# Designing a minibinder for a *Cryobacterium* DUF559 protein

The target is a DUF559 domain-containing protein from *Cryobacterium*.

Target sequence: MDLVDSGCGSGLETLTRLGLRAHNVTVRCQVHVPGIGWLDLLVGDRLVVELDSQRHHDNPQAYERDRARDLALVELGYIVVRVTHRRVMQDWASVERALLAIVRRQEHRWQPLHRAAGLAVTLD

Starting binder sequence: RESILEKAEKIKRENPSDFKILEEFLKELKELIEKGEIKPESSGELFANMIDFSLVLKKYFSEEQFKKISDALIDVLESQ

Modelled complex:
Amino acid sequence: MDLVDSGCGSGLETLTRLGLRAHNVTVRCQVHVPGIGWLDLLVGDRLVVELDSQRHHDNPQAYERDRARDLALVELGYIVVRVTHRRVMQDWASVERALLAIVRRQEHRWQPLHRAAGLAVTLD
Amino acid sequence: RESILEKAEKIKRENPSDFKILEEFLKELKELIEKGEIKPESSGELFANMIDFSLVLKKYFSEEQFKKISDALIDVLESQ
């Protein structure tokens, strides 16, 4: 349970399994980033997983807001993985596989080079 | 609040026909969505609930039934 933040609610079992597979990886879902807003999921301290907005396909403005949000997160140094409702419901294994690949490379954590560049904002 | 897994198991026990189980499950899910009872306090909670829900569906339904149910749920989630 230490590997998954309590803010994830009833979906905790699946996200706990992800955290256990990655050994000592924190998964949080109530994380606020100044200038951005509330993140959907934060894996480690740098890997953001974002769900498409519900009106994305019928609303060009929502589509553009999601992309602008992705760019803003990337500018702050985050890795952004954006997924559709269908991907989550029907192919979560592919998302999990991508996340674990990033974690195995330790790219979910701020590194000395990021701190030297002025990144690595602590969200505490 | 009763977990989605507990609800699915109850529906399966009470409705042994595959068509009845599917119909009852979709009815219960639609009612919960309309009442806002599975709306999370955050988008991250919705994300996590979707993952767990897909696992429940895969446990109790055939691949063909899972596809039909999850397609319907995706349509509901993508609409308002």
């Amino acid at each position: 349970m230490d590997l998954v933040d309590s803010g994830c609610g009833s979906g905790l079992e699946t996200l706990t399994r992800l955290g256990l597979r990655a050994h000592n990886v924190t998964v949080r879902c109530q994380v606020h980033v100044p200038g951005i807003g509330w993140l959907d999921l934060l894996v480690g301290d740098r890997l953001v997983v974002e769900l498409d907005s519900q009106r994305h396909h019928d609303n060009p403005q929502a589509y553009e807001r999601d992309r602008a949000r992705d760019l803003a997160l990337v500018e702050l140094g985050y890795i952004v993985v954006r997924v559709t409702h269908r991907r989550v419901m029907q192919d979560w294994a592919s998302v999990e596989r991508a996340l674990l690949a990033i974690v195995r490379r330790q790219e979910h954590r701020w590194q000395p080079l990021h701190r030297a560049a002025g990144l690595a904002v602590t969200l505490d | 609040r009763e977990s989605i897994l507990e609800k699915a198991e109850k529906i399966k026990r009470e409705n042994p026909s595959d068509f009845k189980i599917l119909e009852e499950f979709l009815k219960e899910l639609k009612e919960l969505i309309e009442k806002g009872e599975i709306k999370p306090e955050s988008s991250g909670e919705l994300f996590a609930n979707m993952i767990d829900f897909s696992l429940v569906l895969k446990k109790y339904f055939s691949e063909e039934q899972f596809k039909k149910i999850s397609d319907a749920l995706i349509d509901v989630l993508e609409s308002q």

All structures and effects on binding described here are computed, and none has been measured.

## Binder helices 3 and 4

The first mutant carries the binder changes S54Q, L57F and L77I. In helix 3, Ser54 rests against the target's Met89 and Leu57 grazes it, while Leu77 in helix 4 lies on the target's His85. Predicted binding is sharply reduced, and no reliable binding arrangement emerges. Two side chains grow beside Met89, so crowding is a possible cause. The starting sequence remains the working design.

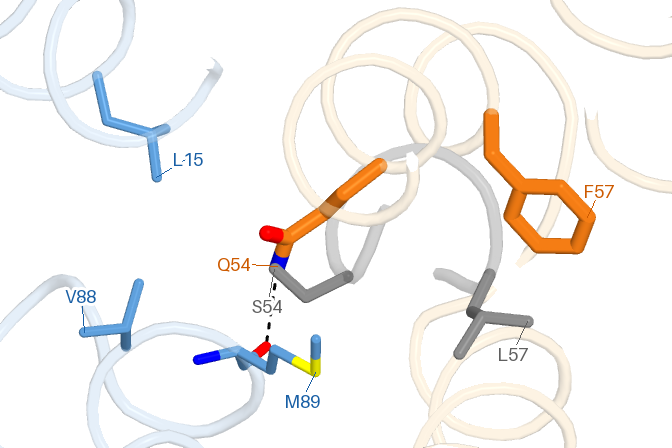
S54Q and L57F near target Leu15, Val88 and Met89, with old side chains gray, new ones orange and target residues blue. Here and below, any dashes link polar atoms that lie close in one sampled model; the text counts only contacts that most of the models share.

Next come E45Q and I74L. Glu45 only brushes the target's Gly7, Gly9 and Cys29, whereas Ile74 sits against its His85, Arg86, Met89 and Gln90. The modelled interaction gets weaker, leaving the binder's position uncertain. Leucine is as hydrophobic as isoleucine but branches farther from the backbone, which may spoil the fit. The lost charge at position 45 could also matter.

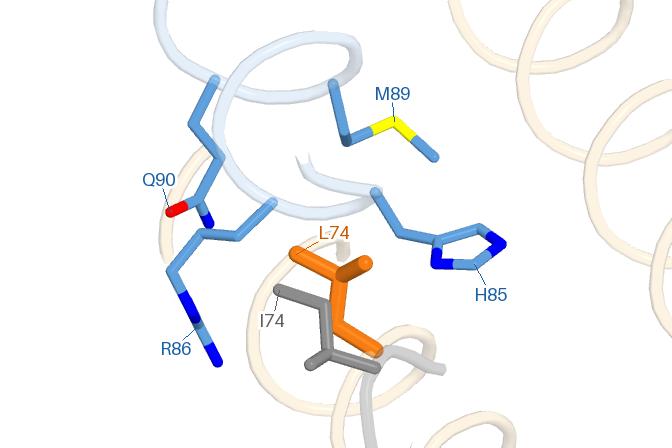
I74L beside target His85, Arg86, Met89 and Gln90.

Another mutant combines L26V, E45D and A48S. Leu26, in helix 2, has no lasting target contact, Glu45 is peripheral, and Ala48 lies against the target's Gly11. The combination is computed to be very unfavorable, with no dependable placement. Serine may put a hydroxyl where a methyl fits snugly, or valine may disturb the binder's own fold.

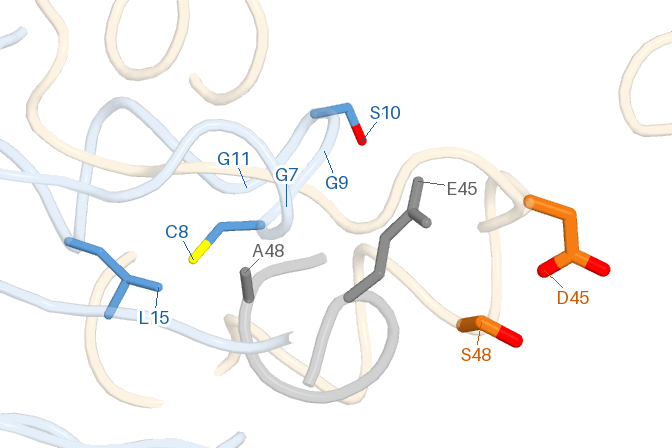
A48S and E45D overlaid on the earlier pose, near target Gly7 to Gly11 and Leu15.

M50N and I51M alter neighbors in helix 3. Met50 contacts the target's His85, Val88 and Met89, and Ile51 meets its Thr14, Leu15 and Trp92. Predicted binding is greatly reduced, and the complex is poorly defined. Burying asparagine's amide on a largely nonpolar surface is probably costly, and flexible methionine may replace isoleucine poorly.

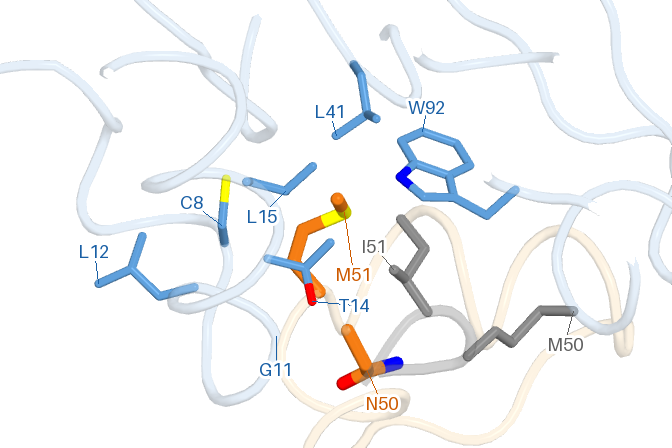
I51M and M50N overlaid on the earlier pose, near target Thr14, Leu15, Leu41 and Trp92.

E45Q returns, now with E78K. Glu45 skims the target, and Glu78 in helix 4 leans on the target's His85. The modelled interaction gets much weaker, with no trustworthy pose. Both changes make the binder more positive, which may suit the histidine and arginine side chains near helix 4 poorly.

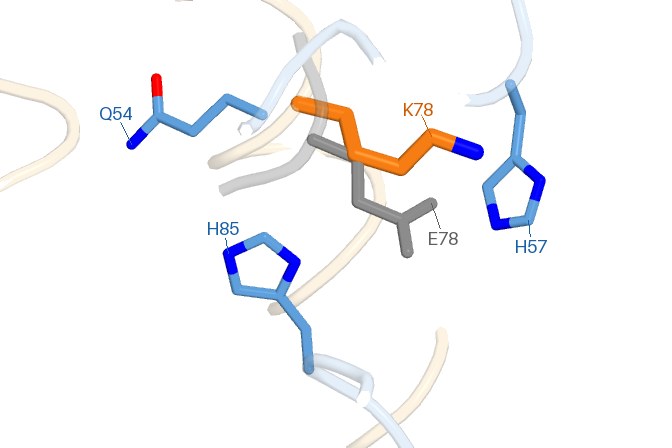
E78K overlaid on the earlier pose, with target Gln54, His57 and His85.

## The surface around target Met89

I51W and S54Y introduce aromatic rings. Ile51 normally touches the target's Thr14, Leu15 and Trp92, and Ser54 touches its Met89. This pair is computed to be strongly unfavorable, and the binder finds no convincing position. Large rings can fill cavities, but here they probably lack room.

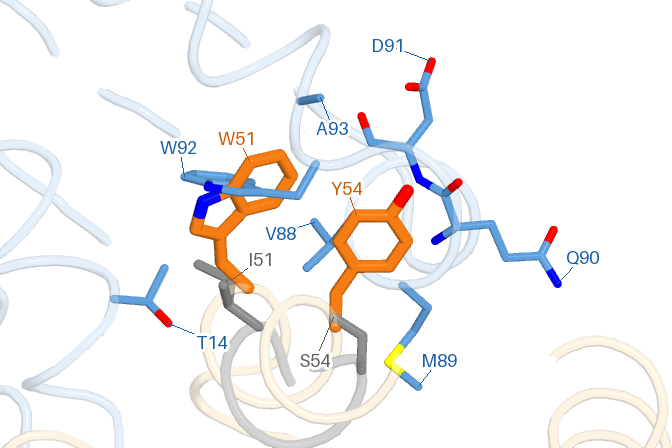
I51W and S54Y overlaid on the earlier pose, near target Thr14, Val88, Met89 and Trp92.

The next mutant has I74T, E78K and Q80V. Ile74 covers the target's His85, Arg86, Met89 and Gln90, Glu78 adjoins that histidine, and the terminal Gln80 just reaches the target's Gln54 and Arg55. Predicted binding is reduced by a wide margin, and the new contacts cannot be assigned. Threonine keeps isoleucine's branching but is smaller and polar, so it may cover the patch less well. The charge reversal is another suspect.

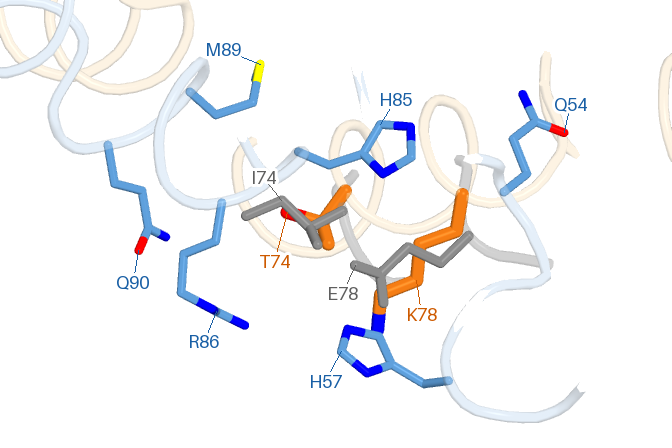
I74T and E78K overlaid on the earlier pose, near target His85, Arg86, Met89 and Gln90.

E41L and S54A both lie in helix 3. Glu41 makes no persistent target contact, and Ser54 sits on the target's Met89. The modelled interaction gets stronger, and this mutant becomes the working design. Leu41 also stays clear of the target, while Ala54 keeps the Met89 contact. Alanine is small and favors helices, which may help, but these contacts do not explain the gain or show which change supplies it.

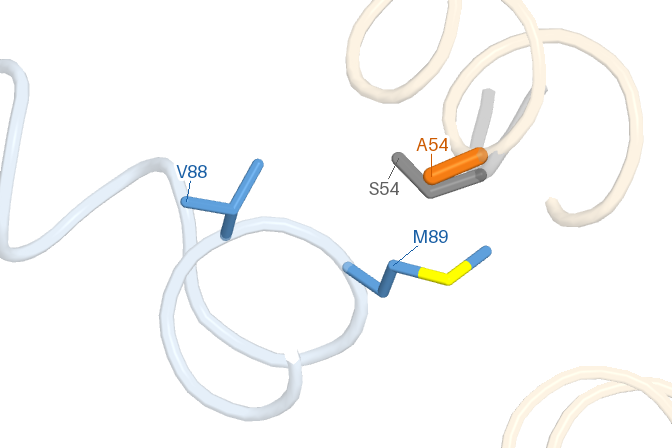
S54A beside target Val88 and Met89.

On this background, K67Y and I74F modify helix 4. Lys67 is close to the target's Arg86, another positive charge, and Ile74 contacts its Arg86, Met89 and Gln90. Predicted binding is severely reduced, without a credible pose. Any relief of charge repulsion seems outweighed, perhaps because a rigid phenyl ring cannot occupy isoleucine's space.

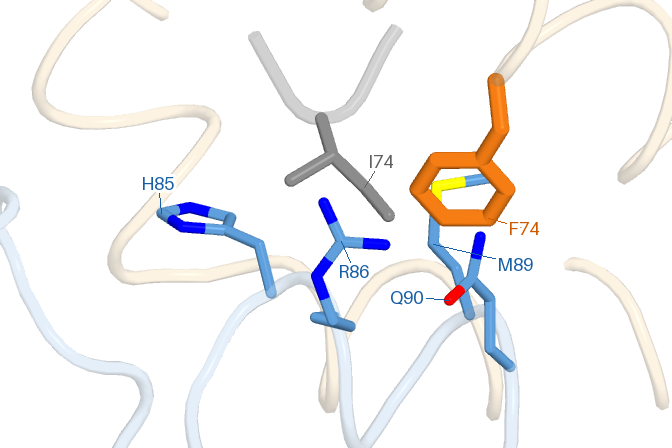
I74F overlaid on the earlier pose, with target His85, Arg86, Met89 and Gln90.

I51L, F53V and E78L are tried together. Ile51 now contacts the target's Thr14, Val88 and Trp92, Phe53 its Met89, and Glu78 its His85. The modelled interaction gets far weaker, and the binder shifts. Leu51 meets the target's Gly11, Val88 and Met89, Val53 loses steady contact, and Leu78 only skims His85 and nearby residues.

Elsewhere, binder Ser43 loses its hydrogen bond to target Asp40, binder Glu45 leaves target Gly9, and binder Phe47 trades target Leu41 for His85. Hydrophobic character alone appears insufficient to hold the helix in register.

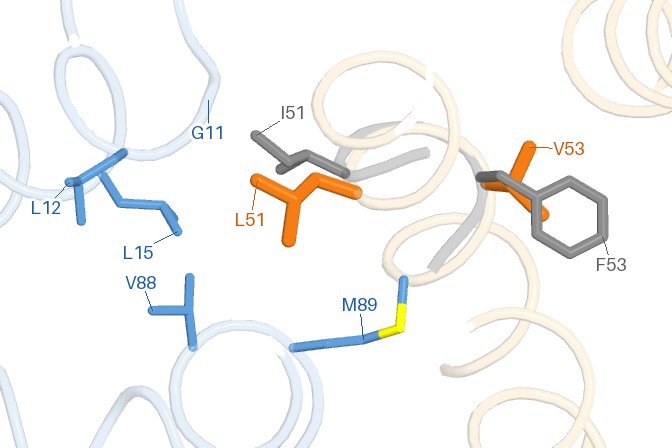
I51L and F53V near target Gly11, Leu15, Val88 and Met89, with the old binder overlaid on the new pose.

## Helix 3 along target Asp40 and Thr14

S43R and G44I sit early in helix 3. Ser43 hydrogen-bonds to the target's Asp40, and Gly44 lightly touches its Cys29, Asp40 and Leu41. Predicted binding is essentially unchanged, so the working design stays. Arg43 forms a salt bridge with Asp40 and a hydrogen bond to the backbone of target Leu51, while Ile44 presses against the residues that glycine grazed.

However, binder Glu45 loses target Gly9, and binder Asp52 loses both target Gly11 and its hydrogen bond to the target's Thr14 backbone. The gains and losses appear to cancel.

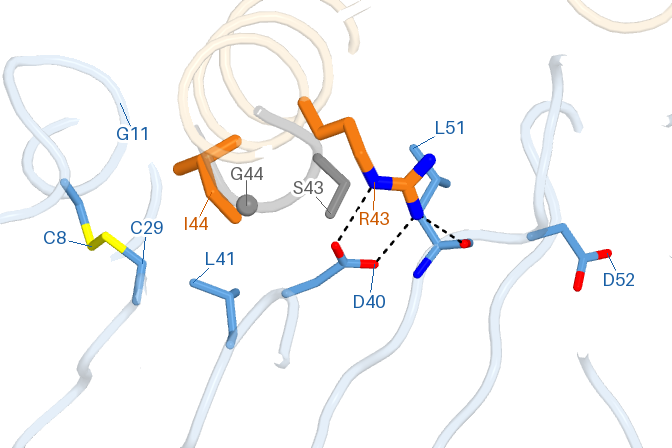
G44I and S43R near target Cys29, Asp40, Leu41 and Leu51.

The following mutant carries L41E, A54S and L55K, restoring two starting residues and adding a new one. Leu41 has no stable target contact, Ala54 rests on the target's Met89, and Leu55 scarcely reaches its Thr14 and Arg17. Predicted binding is improved, making this the working design.

Glu41 now lies against the target's Trp38, Ser54 touches Met89 and hydrogen-bonds to its backbone, and Lys55 settles on Thr14. Binder Asn49 also gains a hydrogen bond to the backbone of target Gly11. Lysine's long chain may cover Thr14 while leaving its charged tip in water, apparently outweighing any repulsion from nearby Arg17.

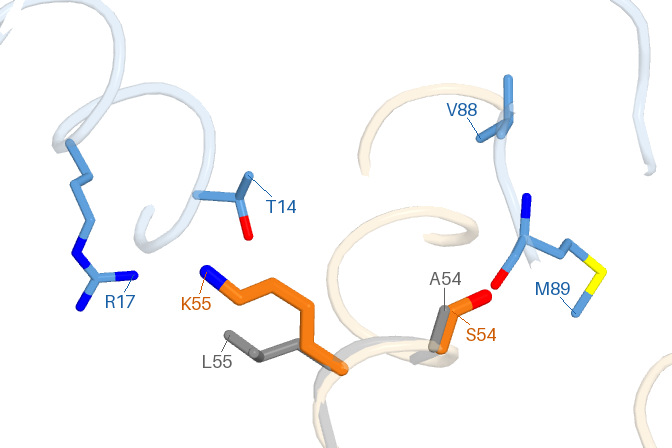
L55K and A54S with target Thr14, Arg17, Val88 and Met89.

E24Y, F47H and K55E come next. Glu24, in helix 2, hydrogen-bonds to the target's Ser10, and Lys55 lies on its Thr14 near Arg17. Phe47 nestles among the target's Asp40, Leu41, Val49, Leu51, Val83, Val88 and Trp92. The set is computed to be highly unfavorable, and no clear pose results. Glutamate might attract Arg17, but polar histidine is probably a poor occupant of the hydrophobic pocket, and the Ser10 bond is also at risk.

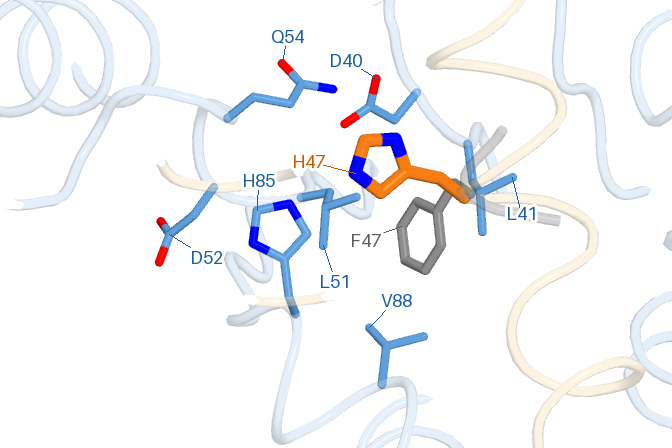
F47H overlaid on the earlier pose, near target Asp40, Leu41, Leu51 and Val88.

With S43N and I51H, the residues replaced are the serine bonded to the target's Asp40 and the isoleucine against its Thr14 and Trp92. The modelled interaction gets considerably weaker, and the binder's placement is unreliable. Position 43 accepts arginine in an earlier mutant, so suspicion falls more on the polar ring at position 51, though neither change is tested alone.

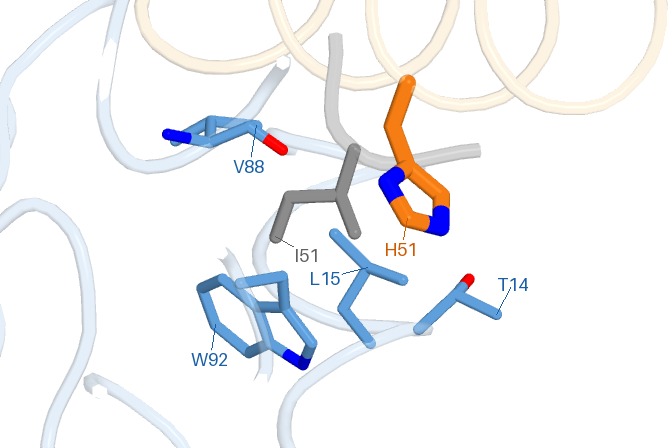
I51H with target Thr14, Leu15, Val88 and Trp92.

## Around the target's 85–90 helix

L46D and K58L affect the margins of helix 3's contact area. Leu46 grazes the target's Gln54, and Lys58 its Met89, Gln90 and Asp91. Predicted binding is heavily reduced, with no well-defined complex. Such light contacts do not explain the loss, although aspartate favors helices much less than leucine and might unsettle the binder.

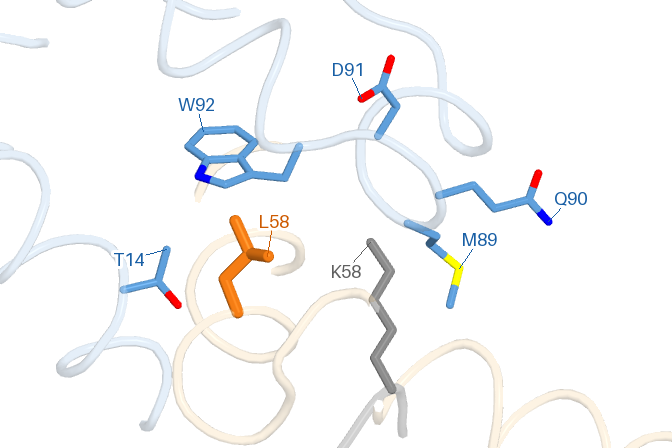
K58L overlaid on the earlier pose, near target Met89, Gln90, Asp91 and Trp92.

F47T and I74S put small hydroxyl-bearing residues into both helices. Phe47 occupies the target pocket that includes Leu41, Leu51 and Trp92, and Ile74 covers the target's His85, Arg86, Met89 and Gln90. The modelled interaction gets much weaker, and no pose can be trusted. Both changes probably leave gaps where nonpolar surface was buried.

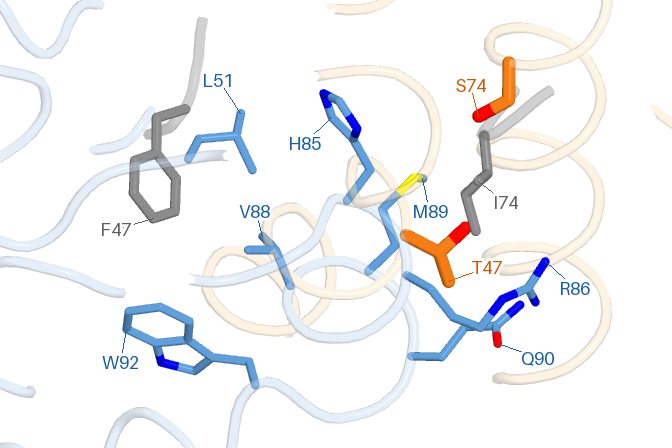
F47T and I74S overlaid on the earlier pose, near target Leu51, His85, Met89 and Trp92.

In helix 4, D71M is paired with L73N. Asp71 makes a salt bridge to the target's Arg86 and a hydrogen bond to its Gln90, while Leu73 touches its Met89. The pair is computed to be markedly unfavorable, leaving the arrangement unresolved. The chemistry seems mismatched at both sites, with a nonpolar residue facing polar partners and an amide facing methionine.

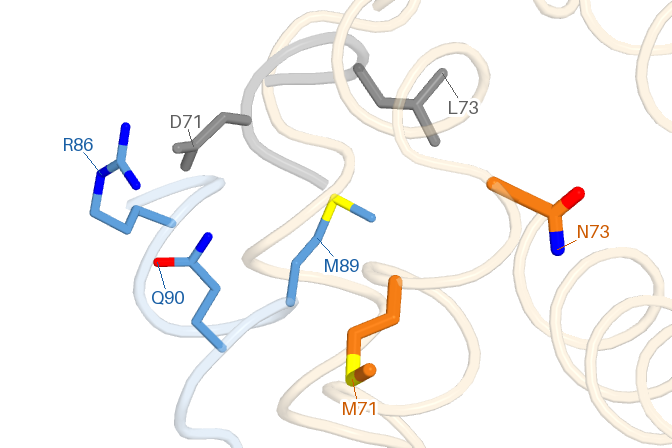
D71M and L73N overlaid on the earlier pose, with target Arg86, Met89 and Gln90.

M50I and I51K revisit the middle of helix 3, where Met50 meets the target's His85, Val88 and Met89, and Ile51 its Thr14 and Trp92. Predicted binding is drastically reduced, with no secure placement. Lysine may bury a charge here, and branched isoleucine may lack methionine's reach.

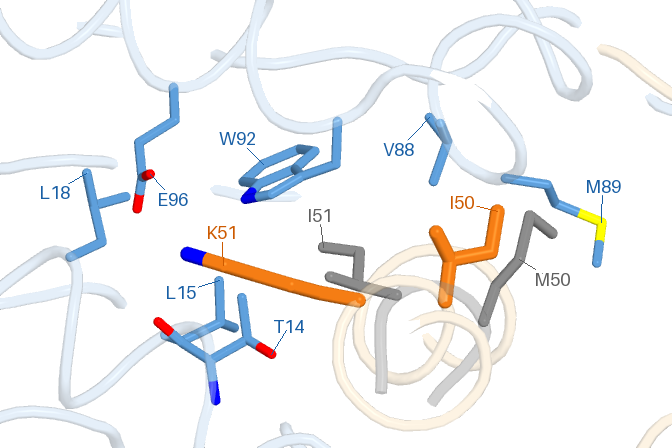
M50I and I51K overlaid on the earlier pose, near target Thr14, Val88, Met89 and Trp92.

Another mutant joins M50F with Q80A. Met50 lies on the target's His85, Val88 and Met89, and Gln80 brushes its Gln54 and Arg55. The modelled interaction gets far weaker, and the pose is again uncertain. Since Gln80 makes so little contact, the likelier cause is a stiff ring replacing an adaptable chain.

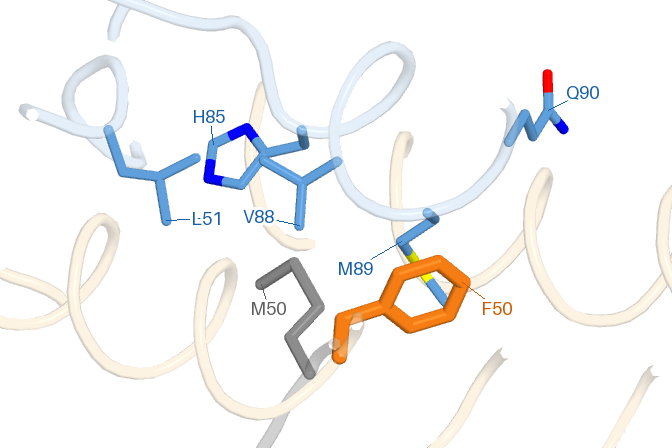
M50F overlaid on the earlier pose, near target His85, Val88 and Met89.

## What this target wants from a binder

The best design overall is the working design produced by L41E, A54S and L55K. Its sequence is: RESILEKAEKIKRENPSDFKILEEFLKELKELIEKGEIKPESSGELFANMIDFSKVLKKYFSEEQFKKISDALIDVLESQ

Its interface is confidently modelled, and predicted binding is greatly improved over the start. Because positions 41 and 54 have reverted, L55K is the only net change, so that comparison isolates its benefit.

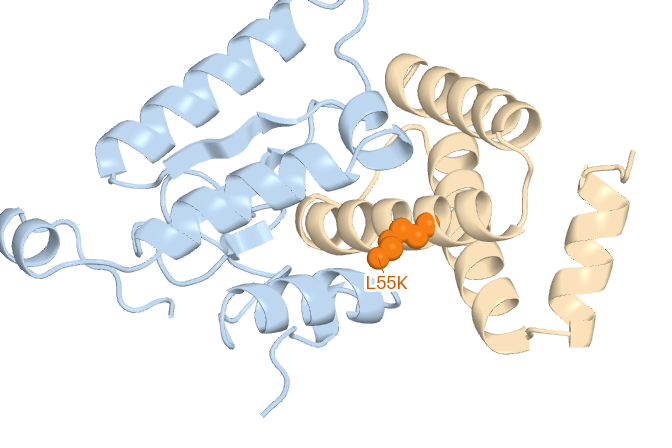
The whole final complex, with the target pale blue, the binder pale orange and the side chain that differs from the start as orange spheres.

The predictions favor a closely fitted hydrophobic center. Binder Phe47 supplies a nonpolar ring to the target's pocket, flexible Met50 and branched Ile51 lie beside it, and Ile74 covers the target's 85–90 helix. Every mutant altering one of these has reduced predicted binding, even with similar side chains, although each also carries other changes.

Around the target's Met89, the predictions favor keeping binder Phe53 and Leu73, with a small serine or alanine at position 54. Position 55 prefers lysine to leucine, despite the target's Arg17.

The favored design also keeps polar partners at the rim. Binder Glu24 and Asn49 bond to target Ser10, binder Ser43 to target Asp40, and binder Asp52 to target Thr14. Binder Asp71 pairs with the target's Arg86 and, like Ser70, bonds to its Gln90.

The predictions argue against polar or reshaped side chains in the center, bulk at position 54, replacing the acids at positions 45, 71 and 78, and adding contacts at the expense of existing ones.